Side-chain edits to a minibinder against a Gemmobacter anti-sigma factor antagonist

The starting design was a 75-residue minibinder that laid two helices across a mostly helical face of its target, an anti-sigma factor antagonist from Gemmobacter.

Target sequence: MHFATHILNGITFVTPDAARLDASTAPALREMLVGCLDAGAQSVVLDLTGVTFLDSSALGALIAAAKRAGRNGPFAVCGVQPAVARLFALTHMDRVFTVHPSKAEALARSTA

Starting design: SNWSPEERVLQRELAPIEGRLGALLEELLKVLAKDPSEENAGEIERQKMAIVRKMMKDNAKAVAVLDKIEAVRNS

Predicted structure:
């Protein structure tokens, strides 16, 4: 599991190189996201554009990042594909972390 | 709404699943509000993951019903 990181307009974008985020990748994902927040990143956005599947371990990693960031904190996701969007809608994840439809929306939101 | 008889049955099947998912979210938010300590961090993590696993299970059930609703609507 590899993550591309890219800072744009003060936002740290984290992009997984896999289409599936599951138990084999969730520890690395959690460590990357929480690590960025621990290092003091003022905005961390997980780019899910290439991701078509999350299991419970991966969802747990996102929730861990959200807990670390705090309610309405600097952690969000963007680029949510249909299956993952359905999961987030049914489980109400927008009450746990910010969900942007696209990277462009994440950029616009963070510059406010 | 103007559901067909077939969709009406499926919507009645879907409603309790959506109710459970809402309840699971409220449970999750309560667990996330807890302040971890050395003594309870492991238990908090176990509580969180138990809720998340139930959410994934009910999500899969809801998706199956939603797919059937979509098939009825497209028939």
């Amino acid at each position: 599991m590899h993550f591309a990181t890219h800072i744009l307009n003060g936002i740290t974008f984290v992009t997984p190189d896999a289409a599936r985020l599951d138990a084999s990748t969730a520890p690395a994902l959690r460590e990357m996201l929480v690590g960025c927040l621990d290092a003091g990143a003022q905005s961390v956005v997980l780019d899910l554009t290439g991701v078509t599947f999350l299991d419970s371990s991966a969802l747990g990693a996102l929730i861990a990042a959200a807990k670390r960031a705090g309610r309405n904190g600097p952690f969000a996701v963007c680029g949510v594909q249909p299956a993952v969007a359905r999961l987030f809608a049914l489980t109400h994840m927008d009450r746990v972390f910010t969900v942007h439809p696209s990277k462009a929306e994440a950029l616009a939101r963070s510059t406010a | 709404s103007n559901w067909s008889p077939e969709e009406r049955v499926l919507q009645r099947e879907l409603a309790p699943i959506e109710g459970r998912l809402g309840a699971l979210l409220e449970e999750l938010l309560k667990v996330l509000a807890k302040d971890p300590s050395e003594e309870n961090a492991g238990e908090i993590e176990r509580q969180k993951m138990a809720i998340v696993r139930k959410m994934m299970k009910d999500n899969a059930k809801a998706v199956a019903v939603l797919d059937k609703i979509e098939a009825v609507r497209n028939s």

The binder's first helix ran from target L90, H92 and R95 to I63 and K67. Its second helix covered target S56, L59, L87 and M93, flanked by salt bridges to target R30 and R86. All structures and binding effects were computed, not measured, and may be mistaken. Each trial edited the baseline, meaning the best binder design up to that point.

Trial 1 changed L to V at position 25 and L to H at position 28, both in the first helix. L25 had rested against target H92 and R95, while L28 had grazed target I63, M93 and V96. The variant was predicted to bind much more weakly. It could not be placed reliably on the target, perhaps because a shorter side chain and a more polar one together disrupted the helix's nonpolar face.

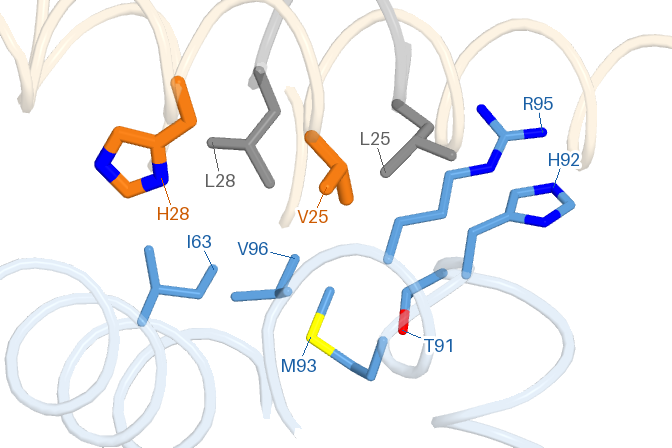
L to V at position 25 and L to H at position 28 near target I63, H92, M93 and R95, with old side chains gray, new ones orange and target residues blue. These views use one predicted model apiece and draw its polar contacts as dashes; the description keeps to bonds found in a majority of the models.

Trial 2 changed E to Y at position 45 and M to Q at position 49 in the second helix. E45 had formed the salt bridge with target R30, and M49 had brushed target S56, S57 and G60. The pair underperformed badly in silico. No dependable complex emerged, leaving the cause unresolved between the two edits.

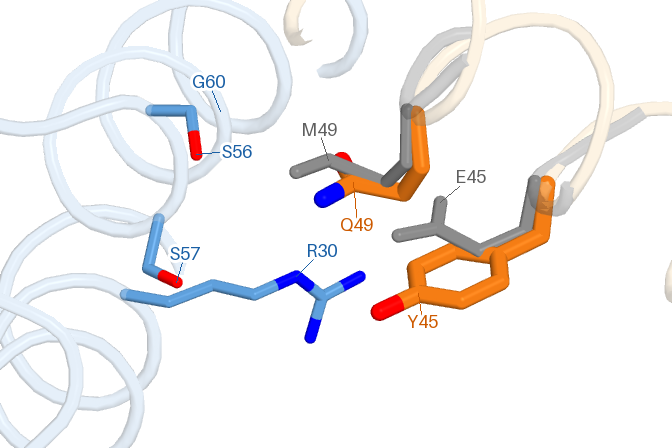
E to Y at position 45 and M to Q at position 49, with target R30, S56, S57 and G60.

In trial 3, the edits were L to N at position 21, which had leaned on target L90, and E to M at position 26, which had paired with target R95. They were predicted to diminish binding. N21 still touched target L90 and hydrogen-bonded to its backbone, and binder G22 gained a backbone hydrogen bond to target H92. However, M26 found no stable partner and binder V63 left target R86, so the losses apparently outweighed the new bonds.

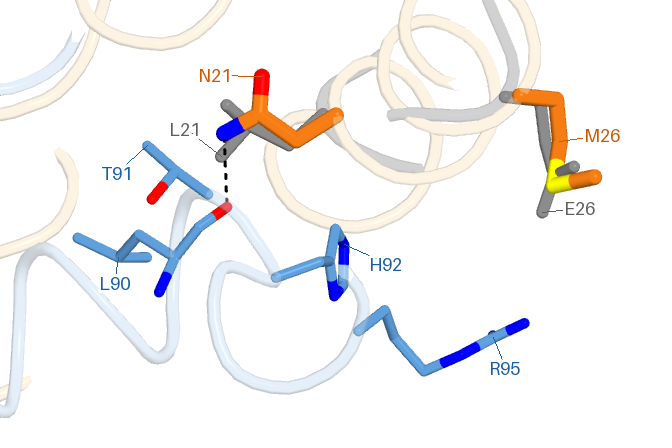
L to N at position 21 and E to M at position 26, with target L90, H92 and R95.

Trial 4 combined N to H at position 59 with D to E at position 67. In the second helix, N59 had touched target L87 and D67 had formed a salt bridge with target R86. This variant was predicted to bind much more tightly and became the baseline. H59 reached both target L87 and L90, whereas E67 only skimmed target R86. The ring may have covered the two leucines better than the amide had, but neither edit was tested alone.

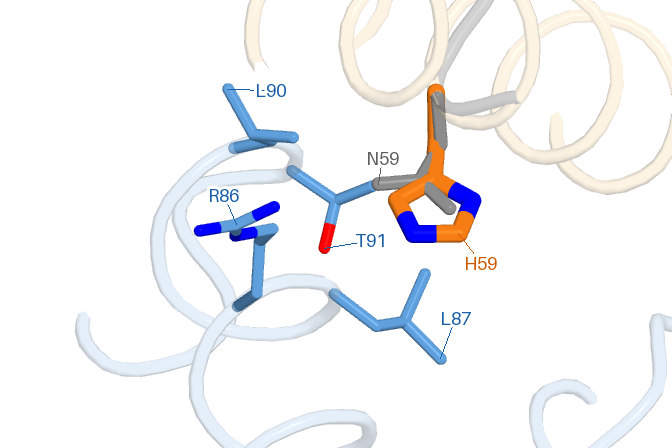
N to H at position 59, with target R86, L87 and L90.

Trial 5 changed L to A at position 32, late in the first helix, where leucine had contacted target I63 and made a backbone hydrogen bond to target K67. The edit was predicted to diminish binding sharply, and no reliable placement was found. Since alanine retains the same backbone groups, the loss of nonpolar bulk was the likelier cause.

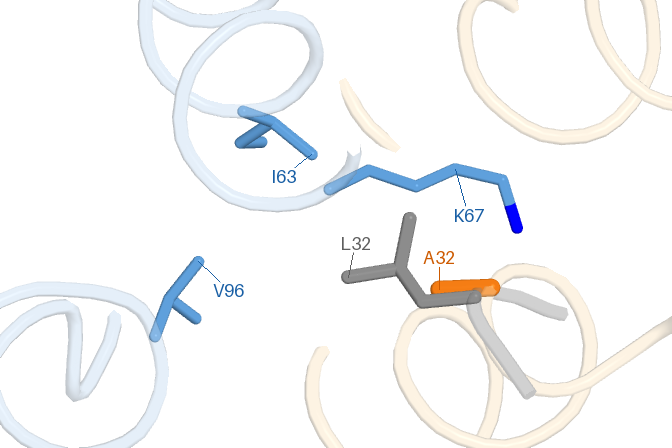
L to A at position 32, with target I63, K67 and V96.

Trial 6 changed E to W at position 70, a second-helix residue that formed a salt bridge with target R86 in the baseline. The variant greatly underperformed in silico. W70 lay against that arginine and binder M55 gained contact with target T91, but this packing seemingly could not replace the charge pair.

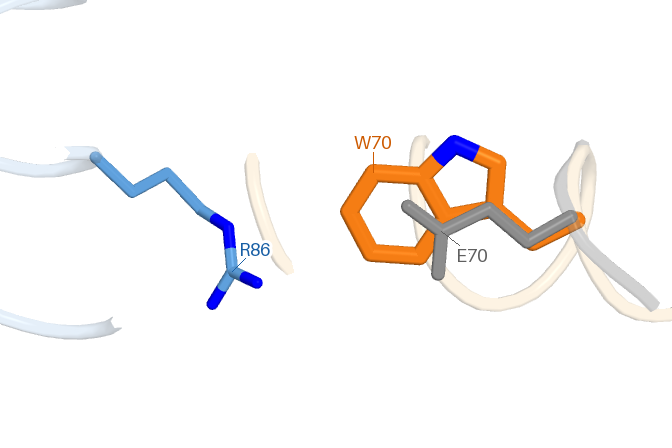
E to W at position 70, beside target R86.

Trial 7 paired L to N at position 25 with L to T at position 32. The former leucine had met target H92 and R95, the latter target I63 and K67. The design was predicted to bind far more weakly, and its position on the target was uncertain. Smaller polar side chains probably could not supply the leucines' packing.

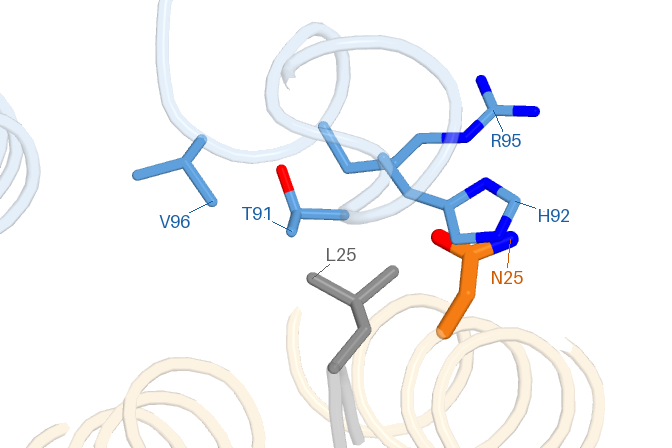
L to N at position 25, with target H92 and R95.

Trial 8 changed L to S at position 21, which had touched target L90, and E to Q at position 45, the partner of target R30. In silico, it underperformed by a wide margin. No trustworthy complex was obtained, plausibly because a nonpolar contact and a charge pair were removed at once.

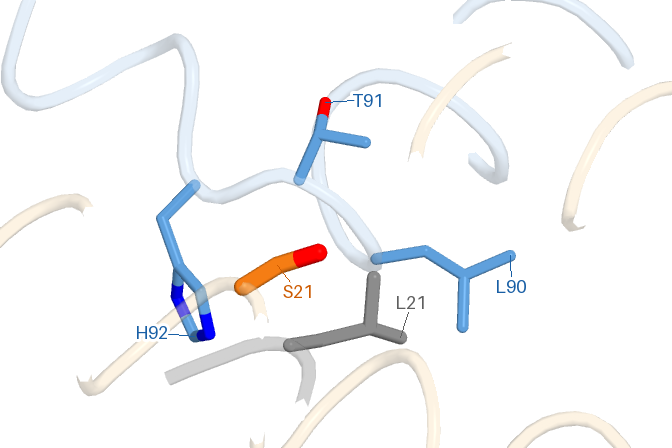
L to S at position 21, with target L90, T91 and H92.

Trial 9 changed L to I at position 28, where contact with target I63, M93 and V96 had been light. The edit was predicted to diminish binding. I28 held no lasting target contact and binder E26 lost its bridge to target R95, although binder L32 and M49 gained packing against target K67 and G60, respectively. Branching closer to the backbone may have shifted how the helix sat.

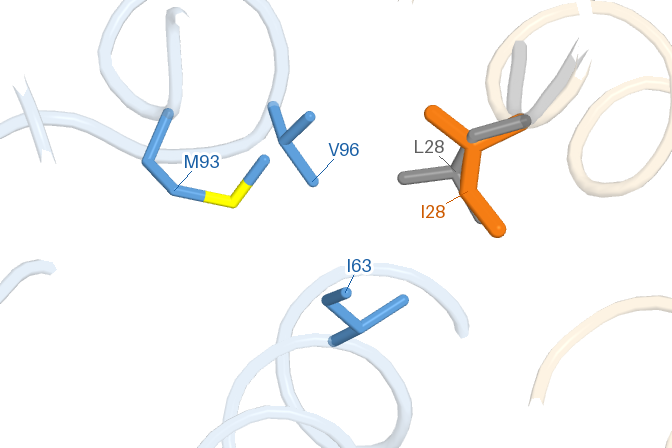
L to I at position 28, with target I63, M93 and V96.

Trial 10 introduced L to D at position 25, next to target H92 and R95, and L to P at position 32, next to target I63 and K67. The result was predicted to bind much more weakly and had no well-defined bound arrangement. Burying a charge is costly and proline disrupts helices, so either edit could have been responsible.

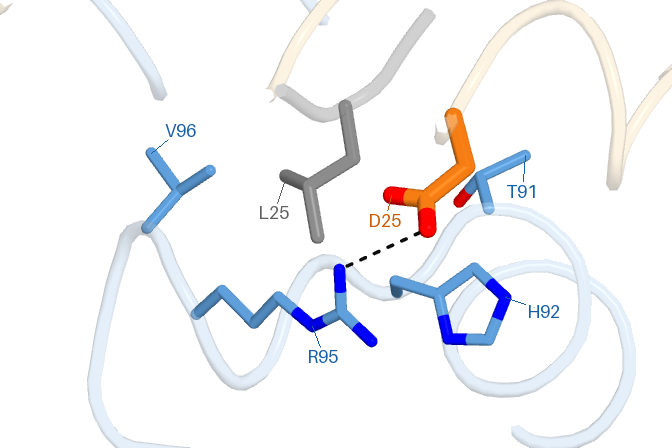
L to D at position 25, with target H92 and R95.

Trial 11 edited both helices, with L to E at position 29 and M to E at position 55. L29 had grazed target R95 and V96, and M55 had rested on target M93. The variant underperformed severely in silico and could not be positioned with confidence. Carboxylates were probably poorly suited to the nonpolar surface around target M93 and V96.

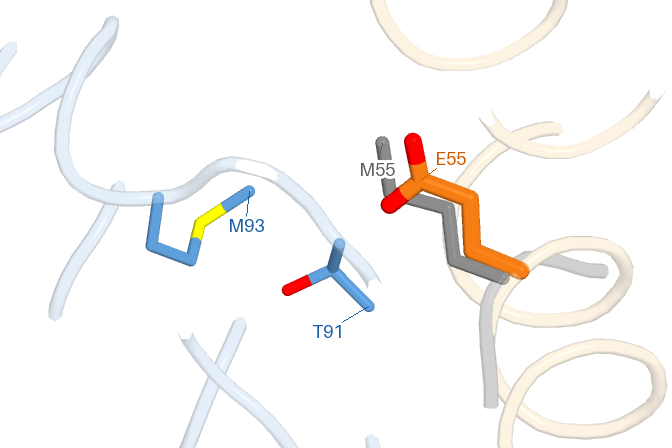
M to E at position 55, overlaid on the baseline pose near target T91 and M93.

Trial 12 changed M to R at position 56, where the second helix had met target D55, S56 and L87. This was predicted to diminish binding greatly, and no credible complex resulted. Despite the nearby target aspartate, the site may have been too confined or too nonpolar for arginine.

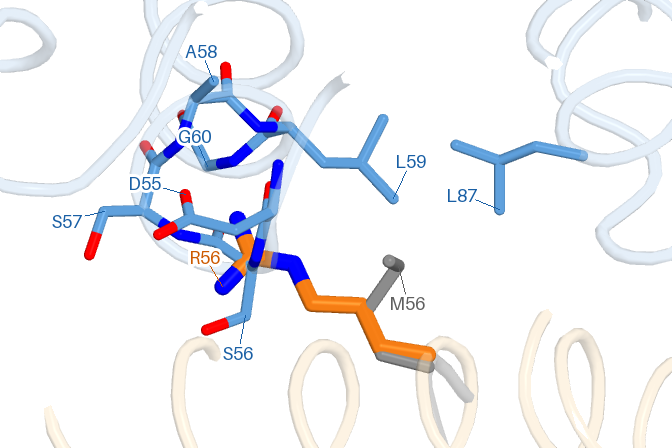
M to R at position 56, overlaid on the baseline pose near target D55, S56 and L87.

Trial 13 combined E to R at position 26, the partner of target R95, with V to L at position 52, which had sat against target S56 and L59. The design was predicted to bind more weakly. R26 had no steady partner, and L52 touched target L59 and I63. Binder K48 lost its contact with target I63, while binder M55 moved from target M93 to T91. Charge reversal, crowding by the larger leucine or both could explain the decline.

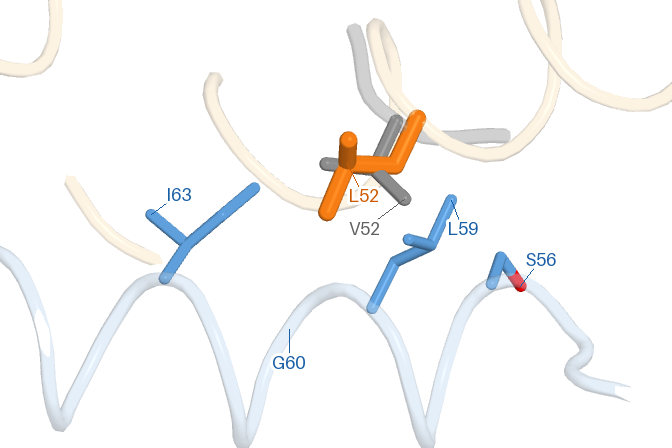
V to L at position 52, with target S56, L59 and I63.

Trial 14 changed L to A at position 28, on the fringe of target I63, M93 and V96. It underperformed heavily in silico, with no reliable placement. The leucine's light contacts did not account for so large an effect; it may also have supported the packing between the binder's helices.

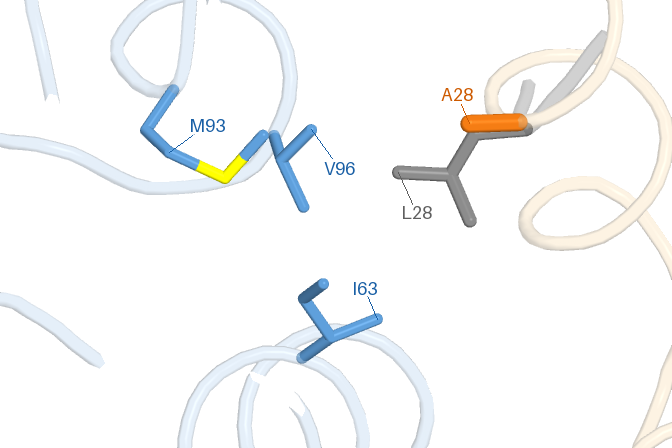
L to A at position 28, overlaid on the baseline pose near target I63, M93 and V96.

Trial 15 changed L to R at position 29, which had brushed target R95 and V96, and E to D at position 70, which had paired with target R86. The variant was predicted to bind far more weakly. R29 hydrogen-bonded to the backbone of target R95 but approached the like-charged target R71. D70 scarcely reached target R86, and binder E26 lost its salt bridge. Repulsion and weakened charge pairing probably both contributed.

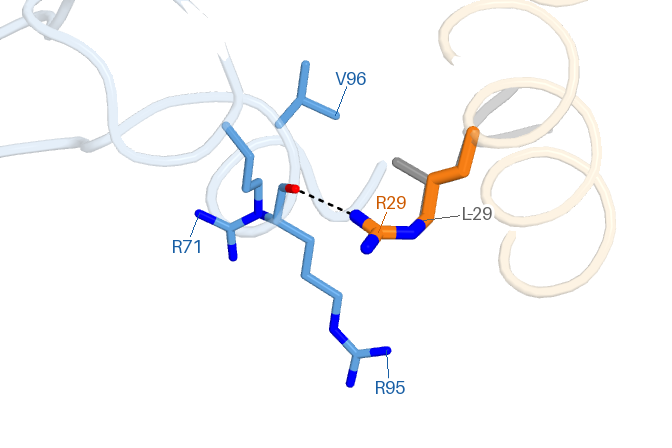
L to R at position 29, with target R71, R95 and V96.

Trial 16 changed H to F at position 59, where histidine had covered target L87 and L90. The edit was predicted to diminish binding substantially, leaving no dependable structure to inspect. An aromatic ring alone appeared insufficient, and histidine's smaller size or polarity may have mattered.

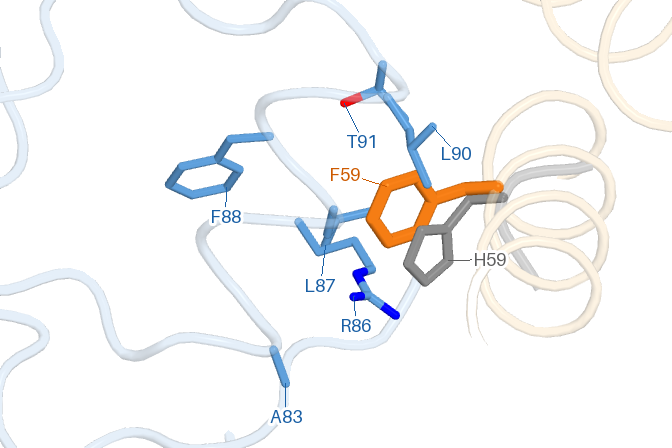
H to F at position 59, overlaid on the baseline pose near target R86, L87 and L90.

Trial 17 changed K to R at position 34, a loop residue whose backbone had hydrogen-bonded to target K67. The variant underperformed in silico. R34 kept the same bond, so the contacts did not explain the difference.

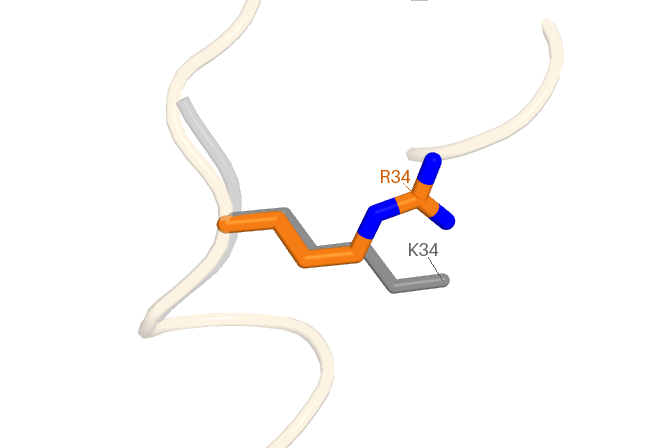
K to R at position 34, with no target residue near enough to be drawn.

Trial 18 changed K to M at position 48 in the second helix. The lysine had touched target I63 and hydrogen-bonded to the backbone of target G60, close to the positive target R30. The edit was predicted to boost binding and was carried forward. M48 lay against target G60 and I63, while binder L28 and L32 gained packing with target I63 and K67, respectively. Methionine likely relieved the repulsion while preserving a long, flexible contact.

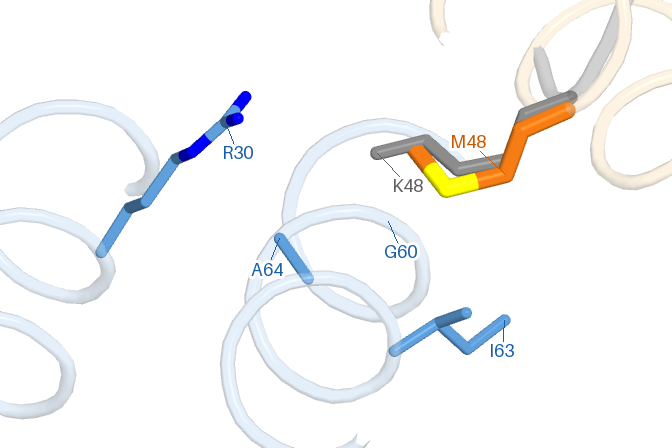
K to M at position 48, with target R30, G60 and I63.

Trial 19 changed E to F at position 45, the salt-bridge partner of target R30. Predicted binding was essentially unchanged, and the baseline was retained. F45 rested against the arginine, suggesting that ring packing could stand in for charge pairing here.

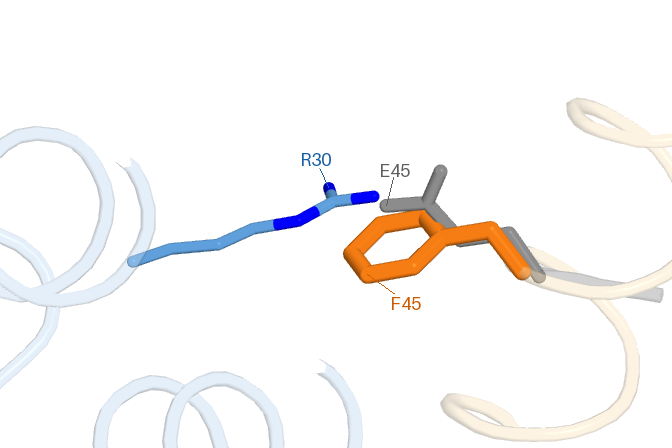
E to F at position 45, beside target R30.

The best design came from trial 18 and carried K to M at position 48, N to H at position 59 and D to E at position 67. It was predicted to bind much more tightly than the starting design, with a confidently modelled interface.

Final design: SNWSPEERVLQRELAPIEGRLGALLEELLKVLAKDPSEENAGEIERQMMAIVRKMMKDHAKAVAVLEKIEAVRNS

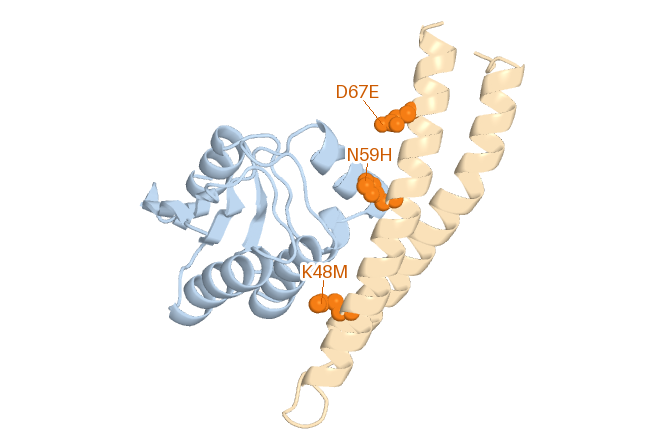
The whole final complex, with the target pale blue, the binder pale orange and side chains that differ from the start as orange spheres.

Overall, the predictions favored a largely nonpolar binder face. On the first helix, this meant leucines at positions 21, 25, 28 and 32, running from target L90 to I63, although only 28 and 32 were edited alone. On the second, it meant methionine at 48 against target G60 and I63, methionine at 56 against target S56 and L87, and histidine rather than phenylalanine at 59. Binder V52 and M55 completed this face, with support only from paired edits.

Around that core, the predictions favored glutamates at binder positions 70 and, less certainly, 26, facing target R86 and R95, while position 45 accepted glutamate or phenylalanine beside target R30. They argued against smaller or polar replacements for the first-helix leucines, charges within the nonpolar face, and positive side chains near the target's arginines.